User: How can a nanobody grip a surface where greasy helix and loop side chains sit right beside charges and exposed backbone? The target is an Apibacter protein annotated as "polyketide cyclase / dehydrase and lipid transport", possibly one domain of it.

Target: MNIKGEKILVNKSAEDIYTLASQPSEFKKFMPENIDKFDADEDGFVFALKGMPEIALKMKERIPFSKIILSSAKETLNFDLSLLIEKMTENSCEVQFTFDGKFNMFISAMVEKPLKNLIQSLTEGITKIS

Starting nanobody: QVQLQESGGGLVQPGGSLRLSCAASGFIFIFWPMSWVRQAPGEGREWVSSIDALTDETYYADSVKGRFTIARDNVKNTLYLLMDSLKSDDTAVYYCARSKSMHDRFRYDYWGQGTQVTVSS

Computed backbone of the complex, before any changes:
Amino acid sequence: MNIKGEKILVNKSAEDIYTLASQPSEFKKFMPENIDKFDADEDGFVFALKGMPEIALKMKERIPFSKIILSSAKETLNFDLSLLIEKMTENSCEVQFTFDGKFNMFISAMVEKPLKNLIQSLTEGITKIS
Amino acid sequence: QVQLQESGGGLVQPGGSLRLSCAASGFIFIFWPMSWVRQAPGEGREWVSSIDALTDETYYADSVKGRFTIARDNVKNTLYLLMDSLKSDDTAVYYCARSKSMHDRFRYDYWGQGTQVTVSS
């Protein structure tokens, strides 16, 4: 399954957004306020949405000023959460959160709405820092 | 409200078989890793087996590998433990437990009341 959030213009440089998003602890600033748990180290973070189990993500790839990819910390649970960054001016960039997961059709149907809501919340959260 | 209810325990001879069931309600079953944990008289709890959320990957304690099988039915919201080649050391109360995390099968937030398994000649 693949979910693409909205592309959003933010009034921070691509470098500033990349620097912020490269730090797992800073992802708390993007999370919904009603999150049940958030805990981070230098390699990734653990979070829990209300009514959901704890999920651990780790940094998979950092492409300077352009892309951050987080993957599941559990190798058998195959998904990526990505932040795409595109410079617009010296003081602005476009950002987009995306989710890619290898789930069967039944599981994809069950998780689609919670994941879309998460992507929307992350998008709203990142706009609040500009 | 989360509820877990075990059944299927009983008295069995060594070498025999039992199938335990755990009926689950009050949560979306497939999103949560599930475990069997047992407690023999006068001992601490011992992890037996787990099944992952979403992927249904299974894990077993060394003491039960090749003899026990964990499974789940996501239509009936039921967790199973098929126990074969039972030994006296398997005598315990068996608990169904819901894992807190998709990544740690040893932390639990909800437990059933347990079902007694007794293996004696």
């Amino acid at each position: 399954m693949n979910i693409k959030g909205e592309k959003i213009l933010v009034n921070k440089s691509a470098e500033d957004i990349y620097t912020l998003a490269s730090q797992p602890s800073e992802f708390k600033k993007f999370m919904p306020e009603n999150i049940d748990k958030f805990d981070a180290d230098e390699d990734g973070f653990v979070f829990a949405l209300k009514g959901m189990p704890e999920i651990a993500l780790k940094m998979k790839e950092r492409i300077p000023f352009s892309k951050i990819i987080l993957s599941s910390a559990k190798e058998t649970l195959n998904f990526d959460l990505s932040l795409l960054i595109e410079k617009m001016t010296e003081n602005s960039c476009e950002v987009q959160f995306t989710f890619d997961g290898k789930f069967n059709m039944f599981i994809s149907a069950m998780v689609e709405k919670p994941l879309k809501n998460l992507i929307q919340s992350l998008t709203e959260g990142i706009t609040k820092i500009s | 409200q989360v509820q877990l209810q075990e059944s299927g325990g009983g008295l069995v001879q060594p070498g025999g078989s039992l199938r335990l069931s755990c009926a689950a309600s009050g949560f979306i079953f497939i999103f949560w890793p599930m475990s069997w944990v047992r407690q023999a008289p006068g001992e601490g709890r011992e992890w037996v087996s787990s099944i992952d959320a979403l992927t249904d990957e299974t894990y077993y304690a060394d003491s039960v590998k090749g003899r026990f099988t964990i499974a789940r039915d996501n239509v009936k919201n039921t967790l199973y433990l098929l126990m074969d080649s039972l030994k006296s050391d398997d005598t315990a109360v068996y608990y169904c437990a819901r894992s807190k995390s998709m990544h740690d099968r040893f932390r639990y937030d909800y437990w059933g009341q347990g079902t007694q398994v007794t293996v004696s000649s």

Reply: It has to cover the nonpolar surface while leaving polar groups with partners or water. Every structure here, and every gain, loss or lack of change in binding, is computed rather than measured. Numbering runs sequentially along each chain, without an antibody scheme.

At the start, the binder's Ile30, Phe31 and Trp32 in CDR1 and Leu54 in CDR2 cover hydrophobic helix and loop residues. CDR3 forms backbone hydrogen bonds with target Glu54, while binder Asp52 and Arg107 make salt bridges to target Lys74 and Glu54, respectively.

User: What does the first trial, I30V in CDR1, do?

Reply: The modelled interaction gets stronger, and I30V enters the baseline. Ile30 touches target Phe106 and Ile107, whereas the shorter valine keeps only Ile107. Binder Leu54 loses Ile107, but Ile28 gains target Pro114, and Phe31 gains target Pro53 and Leu115. The smaller side chain may let the loop settle better.

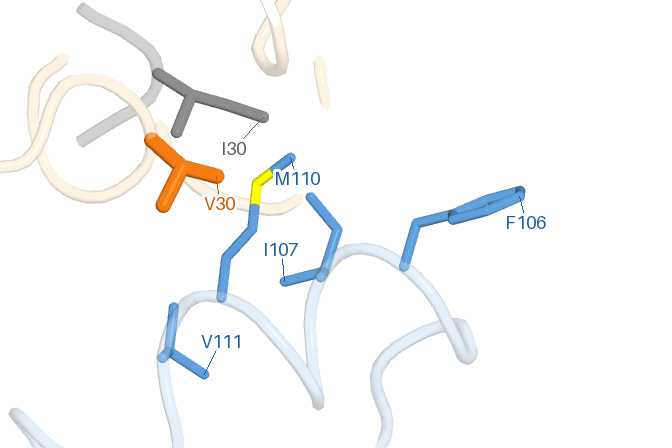
I30V beside target Phe106, Ile107, Met110 and Val111, with the old side chain gray, the new one orange and target residues blue. Dashes in these pictures mark polar contacts in a single prediction; only those that persist from model to model count as bonds in the text.

User: And R107T in CDR3?

Reply: The modelled interaction is about the same, so Arg107 stays. Threonine gives up the salt bridge to target Glu54 but also removes a positive charge near target Lys37, and binder Lys100 now pairs with Glu54. These effects may cancel.

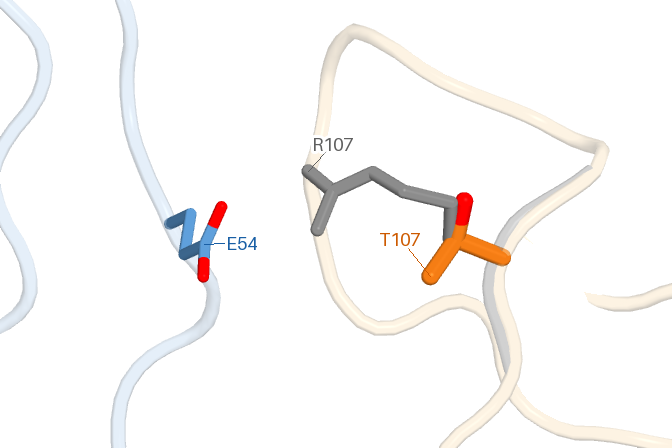
R107T with target Glu54.

User: What about F31Y/Y59A?

Reply: This pair makes the modelled interaction much weaker. In the baseline, Phe31 sits among target Met52, Pro53, Val111, Pro114 and Leu115, while Tyr59 in CDR2 only grazes target Lys74 and Thr76. The variant cannot be placed reliably. Burying a hydroxyl in that greasy patch could be costly, but neither mutation is tested alone.

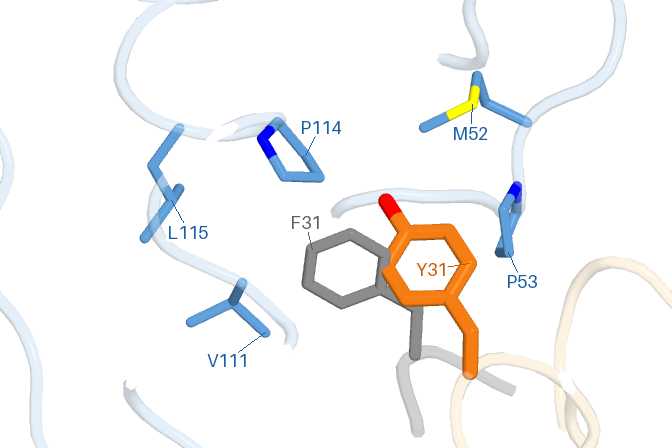
F31Y among target Met52, Pro53, Val111, Pro114 and Leu115.

User: How does L54N fare?

Reply: The modelled interaction gets far weaker. Leu54 rests against target Leu77 and Phe103, and with asparagine no dependable binding geometry emerges. The amide is similar in size but polar, which suggests that this spot needs hydrocarbon.

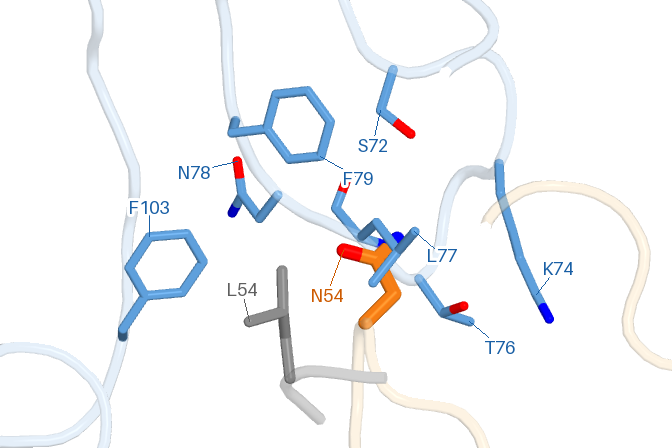
L54N overlaid on the earlier design's pose, near target Leu77, Phe79 and Phe103.

User: And E57Q, also in CDR2?

Reply: It leaves the modelled interaction essentially unchanged and is not kept. Glu57 only brushes target Thr76, and glutamine finds no lasting partner, so the charge seems to matter little.

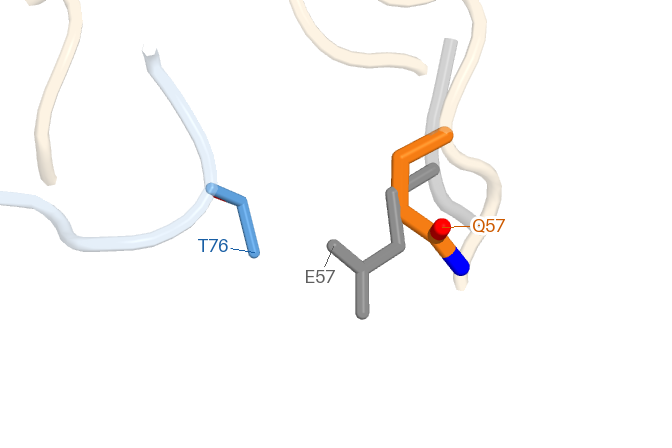
E57Q beside target Thr76.

User: What happens with L54F/Y59R?

Reply: A much weaker modelled interaction results, with no trustworthy placement. Phenylalanine is hydrophobic, but its ring may not fit where leucine meets target Leu77 and Phe103. Arg59 could also bring positive charge near target Lys74. Either might be responsible.

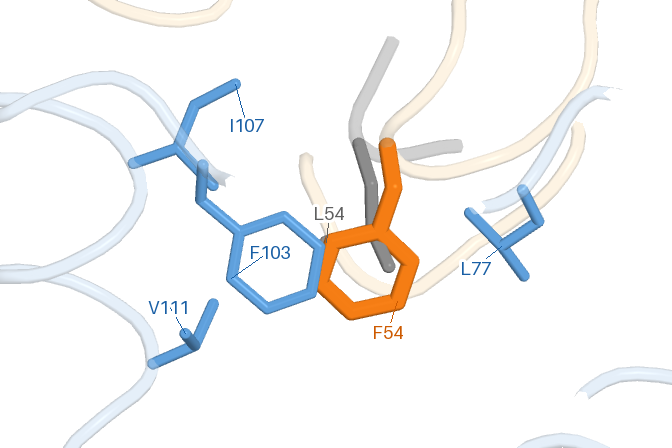
L54F with target Leu77, Phe103, Ile107 and Val111.

User: And L54Y/Y59M at the same positions?

Reply: Again the modelled interaction is far weaker, and the new contacts are uncertain. Methionine adds no charge, so repulsion cannot explain both trials. They share an aromatic ring at binder position 54, though also the loss of Tyr59.

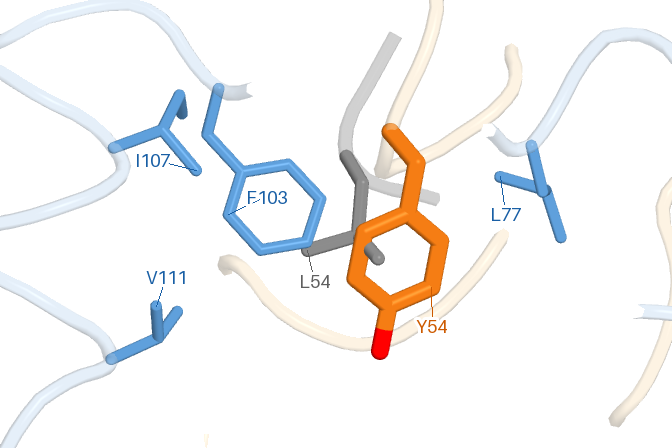
L54Y superimposed on the earlier design's pose, near target Leu77 and Phe103.

User: What does W32M/K100I do?

Reply: It weakens the modelled interaction greatly. Trp32 lies against target Met52 and Pro53, and Lys100 bonds to target Glu54 backbone to backbone. The variant has no reliable pose. Isoleucine could in principle keep that bond, so losing the broad indole is a plausible but unisolated cause.

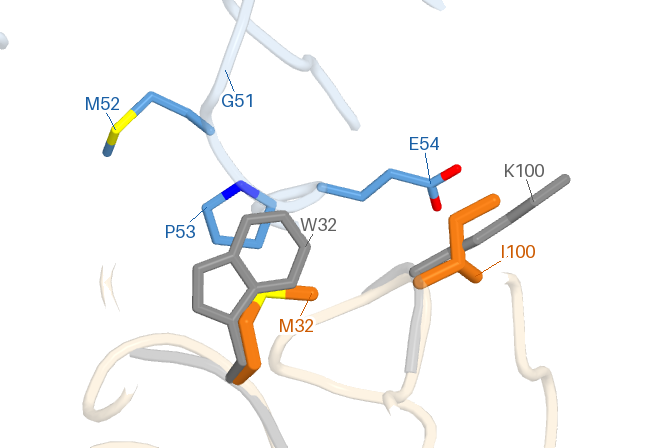
W32M/K100I with target Gly51, Met52, Pro53 and Glu54.

User: How about F31L/M102V?

Reply: The modelled interaction becomes much weaker. Leu31 keeps target Val111 and Pro114 but loses Met52, Pro53 and Leu115. Met102 in CDR3 reaches target Pro53, Ile55, Leu77 and Phe79 and bonds to the Glu54 backbone, while valine holds none of these steadily. Contacts shift elsewhere too, but the gains apparently cannot offset shrinking two central side chains.

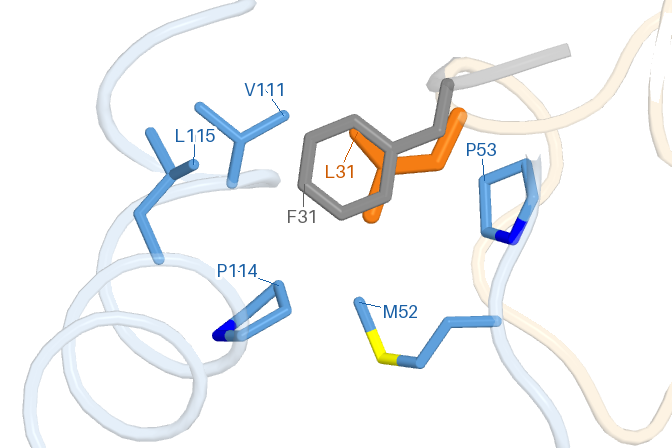
F31L among target Met52, Pro53, Val111, Pro114 and Leu115.

User: What about E57I/K100N?

Reply: The modelled interaction strengthens, and both mutations join I30V in the baseline. Ile57 settles against target Thr76, which glutamate only skims, and Asn100 preserves the backbone bond to target Glu54. Binder Trp32 also gains target Gly51. Since E57Q is neutral, added nonpolar contact is a likelier explanation than removing glutamate's charge, though K100N may contribute.

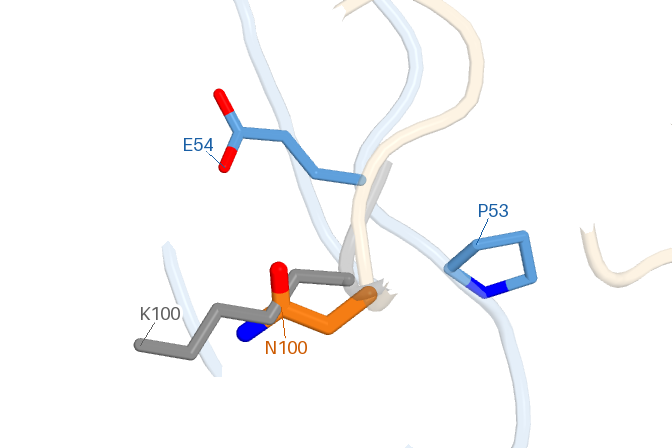
K100N beside target Pro53 and Glu54.

User: What does F31H do?

Reply: The modelled interaction gets far weaker. In this baseline Phe31 contacts target Met52, Val111 and Pro114, and the histidine variant cannot be positioned with confidence. A smaller, more polar ring seems a poor match for that patch.

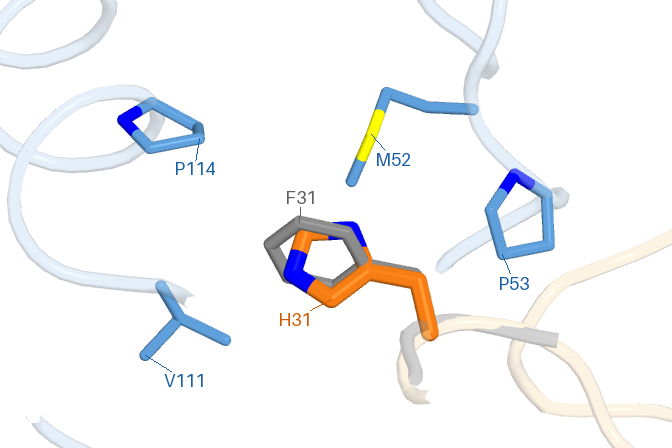
F31H overlaid on the earlier design's pose, near target Met52, Pro53, Val111 and Pro114.

User: And S101Y/H103I in CDR3?

Reply: Together they make the modelled interaction much weaker. Ser101 lightly touches target Pro53 and Glu54, and tyrosine leans on Glu54. Ile103 contacts target Ala56 as histidine does, while binder Trp32 loses target Gly51. These modest changes do not explain so large a drop.

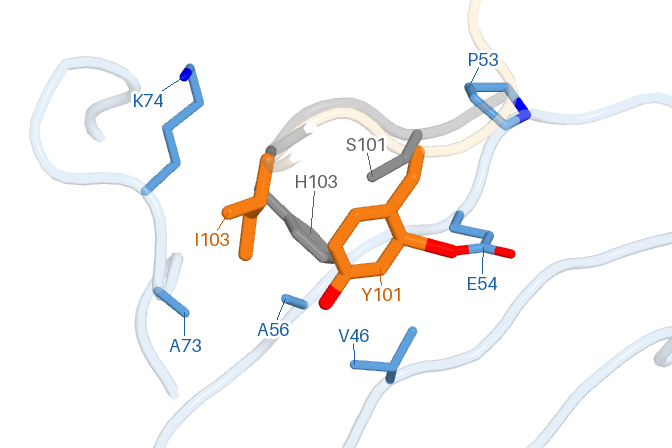
S101Y/H103I with target Pro53, Glu54, Ala56 and Lys74.

User: How does W32L fare?

Reply: The modelled interaction weakens sharply. Tryptophan spans target Gly51, Met52 and Pro53, whereas leucine reaches only Pro53. Binder Leu54 and Met102 gain target Phe79, but that apparently cannot replace a flat ring covering the loop.

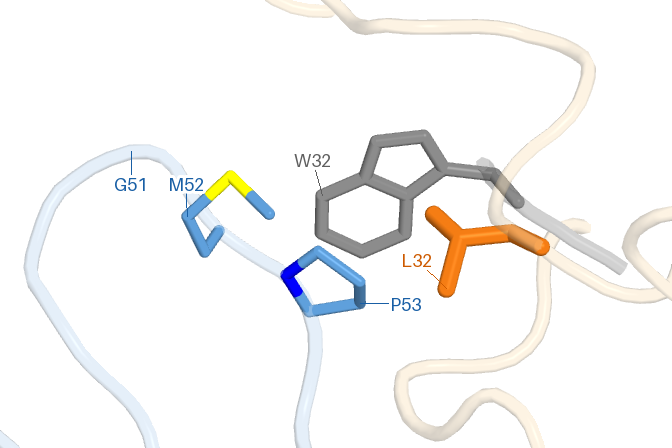
W32L against target Gly51, Met52 and Pro53.

User: And W32R/S101N?

Reply: This gives a far weaker modelled interaction and no dependable pose. Arginine puts a flexible, charged chain where the indole covers the target loop. Ser101 makes only glancing contact, so W32R is the likelier cause, though S101N is not cleared.

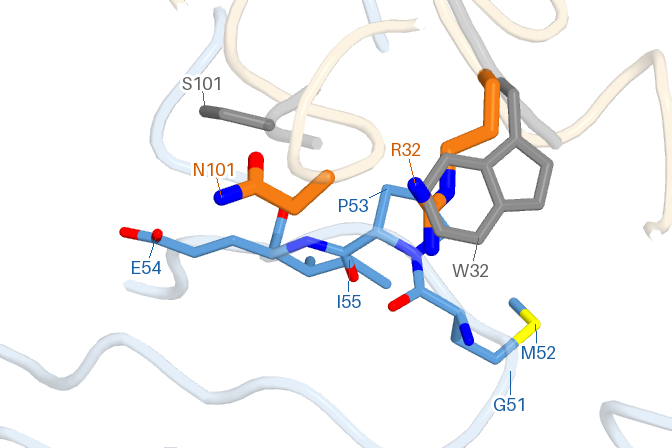
W32R/S101N laid over the earlier design's pose, along target Gly51 to Ile55.

User: What happens with S99A/H103D?

Reply: The modelled interaction gets stronger, and the baseline takes both mutations. Ala99 gives up serine's faint contact with target Pro53. Asp103 stays against target Ala56 and adds a hydrogen bond to its backbone, which the baseline histidine lacks. That bond may explain the gain, and an isoleucine side chain cannot form it, but S99A could contribute too.

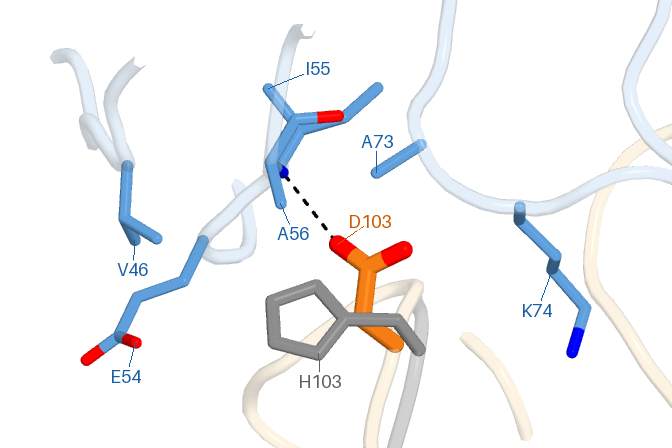
H103D near target Glu54, Ile55, Ala56 and Lys74.

User: What about L54Y/S101N?

Reply: The modelled interaction is much weaker, so the baseline stands. Leu54 still meets target Leu77 and Phe103, Ser101 skims target Pro53 and Glu54, and the variant's placement is uncertain. Tyr59 is retained this time, which adds to the suspicion that tyrosine fits poorly at binder position 54, although S101N is again a confounder.

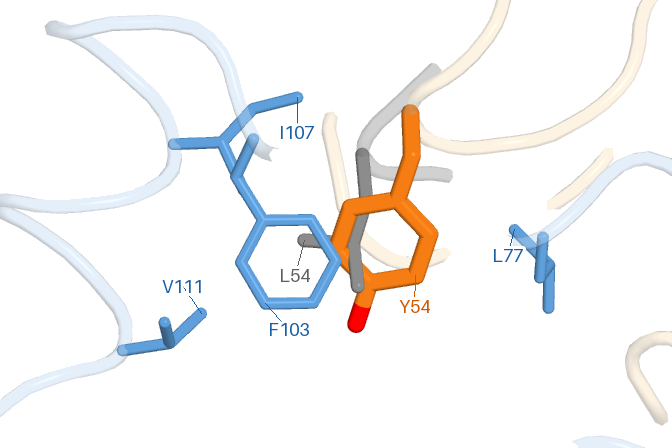
L54Y with target Leu77, Phe103, Ile107 and Val111.

User: Which design ranks highest, and what does this target want?

Reply: The best is I30V/E57I/S99A/K100N/H103D, with a confidently predicted interface and a modelled interaction far stronger than the start's.

Final sequence: QVQLQESGGGLVQPGGSLRLSCAASGFIFVFWPMSWVRQAPGEGREWVSSIDALTDITYYADSVKGRFTIARDNVKNTLYLLMDSLKSDDTAVYYCARANSMDDRFRYDYWGQGTQVTVSS

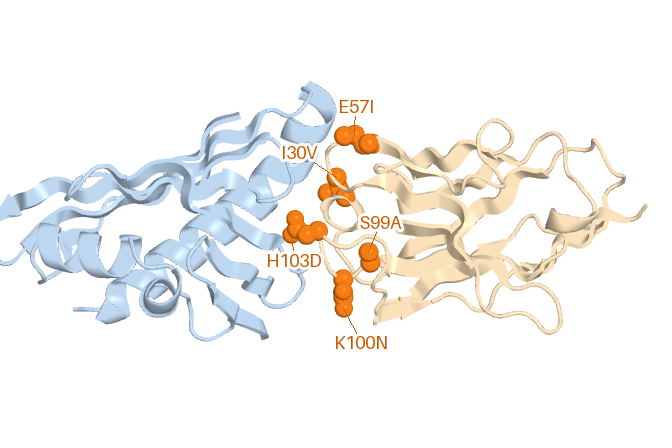
The whole final complex, with the target pale blue, the binder pale orange and side chains that differ from the start as orange spheres.

The predictions favor a closely fitted hydrophobic center. Binder Phe31 lies among target Met52, Val111, Pro114 and Leu115, Trp32 covers target Gly51 to Pro53, and Leu54 meets target Leu77 and Phe103. The long Met102 reaches target Pro53 and Ile55, though its role is never isolated.

Around that center, they favor backbone bonds from binder Asn100 and Met102 to target Glu54, a hydrogen-bonding side chain at binder position 103 for target Ala56, and nonpolar Val30 and Ile57 at the rim. Evidence for Ile57 and Asp103 comes from paired mutations. Binder Asp52 keeps its untested salt bridge to target Lys74, while Arg107's appears dispensable when Lys100 can substitute.

They disfavor polar replacements for binder Phe31 or Leu54, a smaller side chain in place of Trp32 and, less certainly, aromatic bulk at position 54.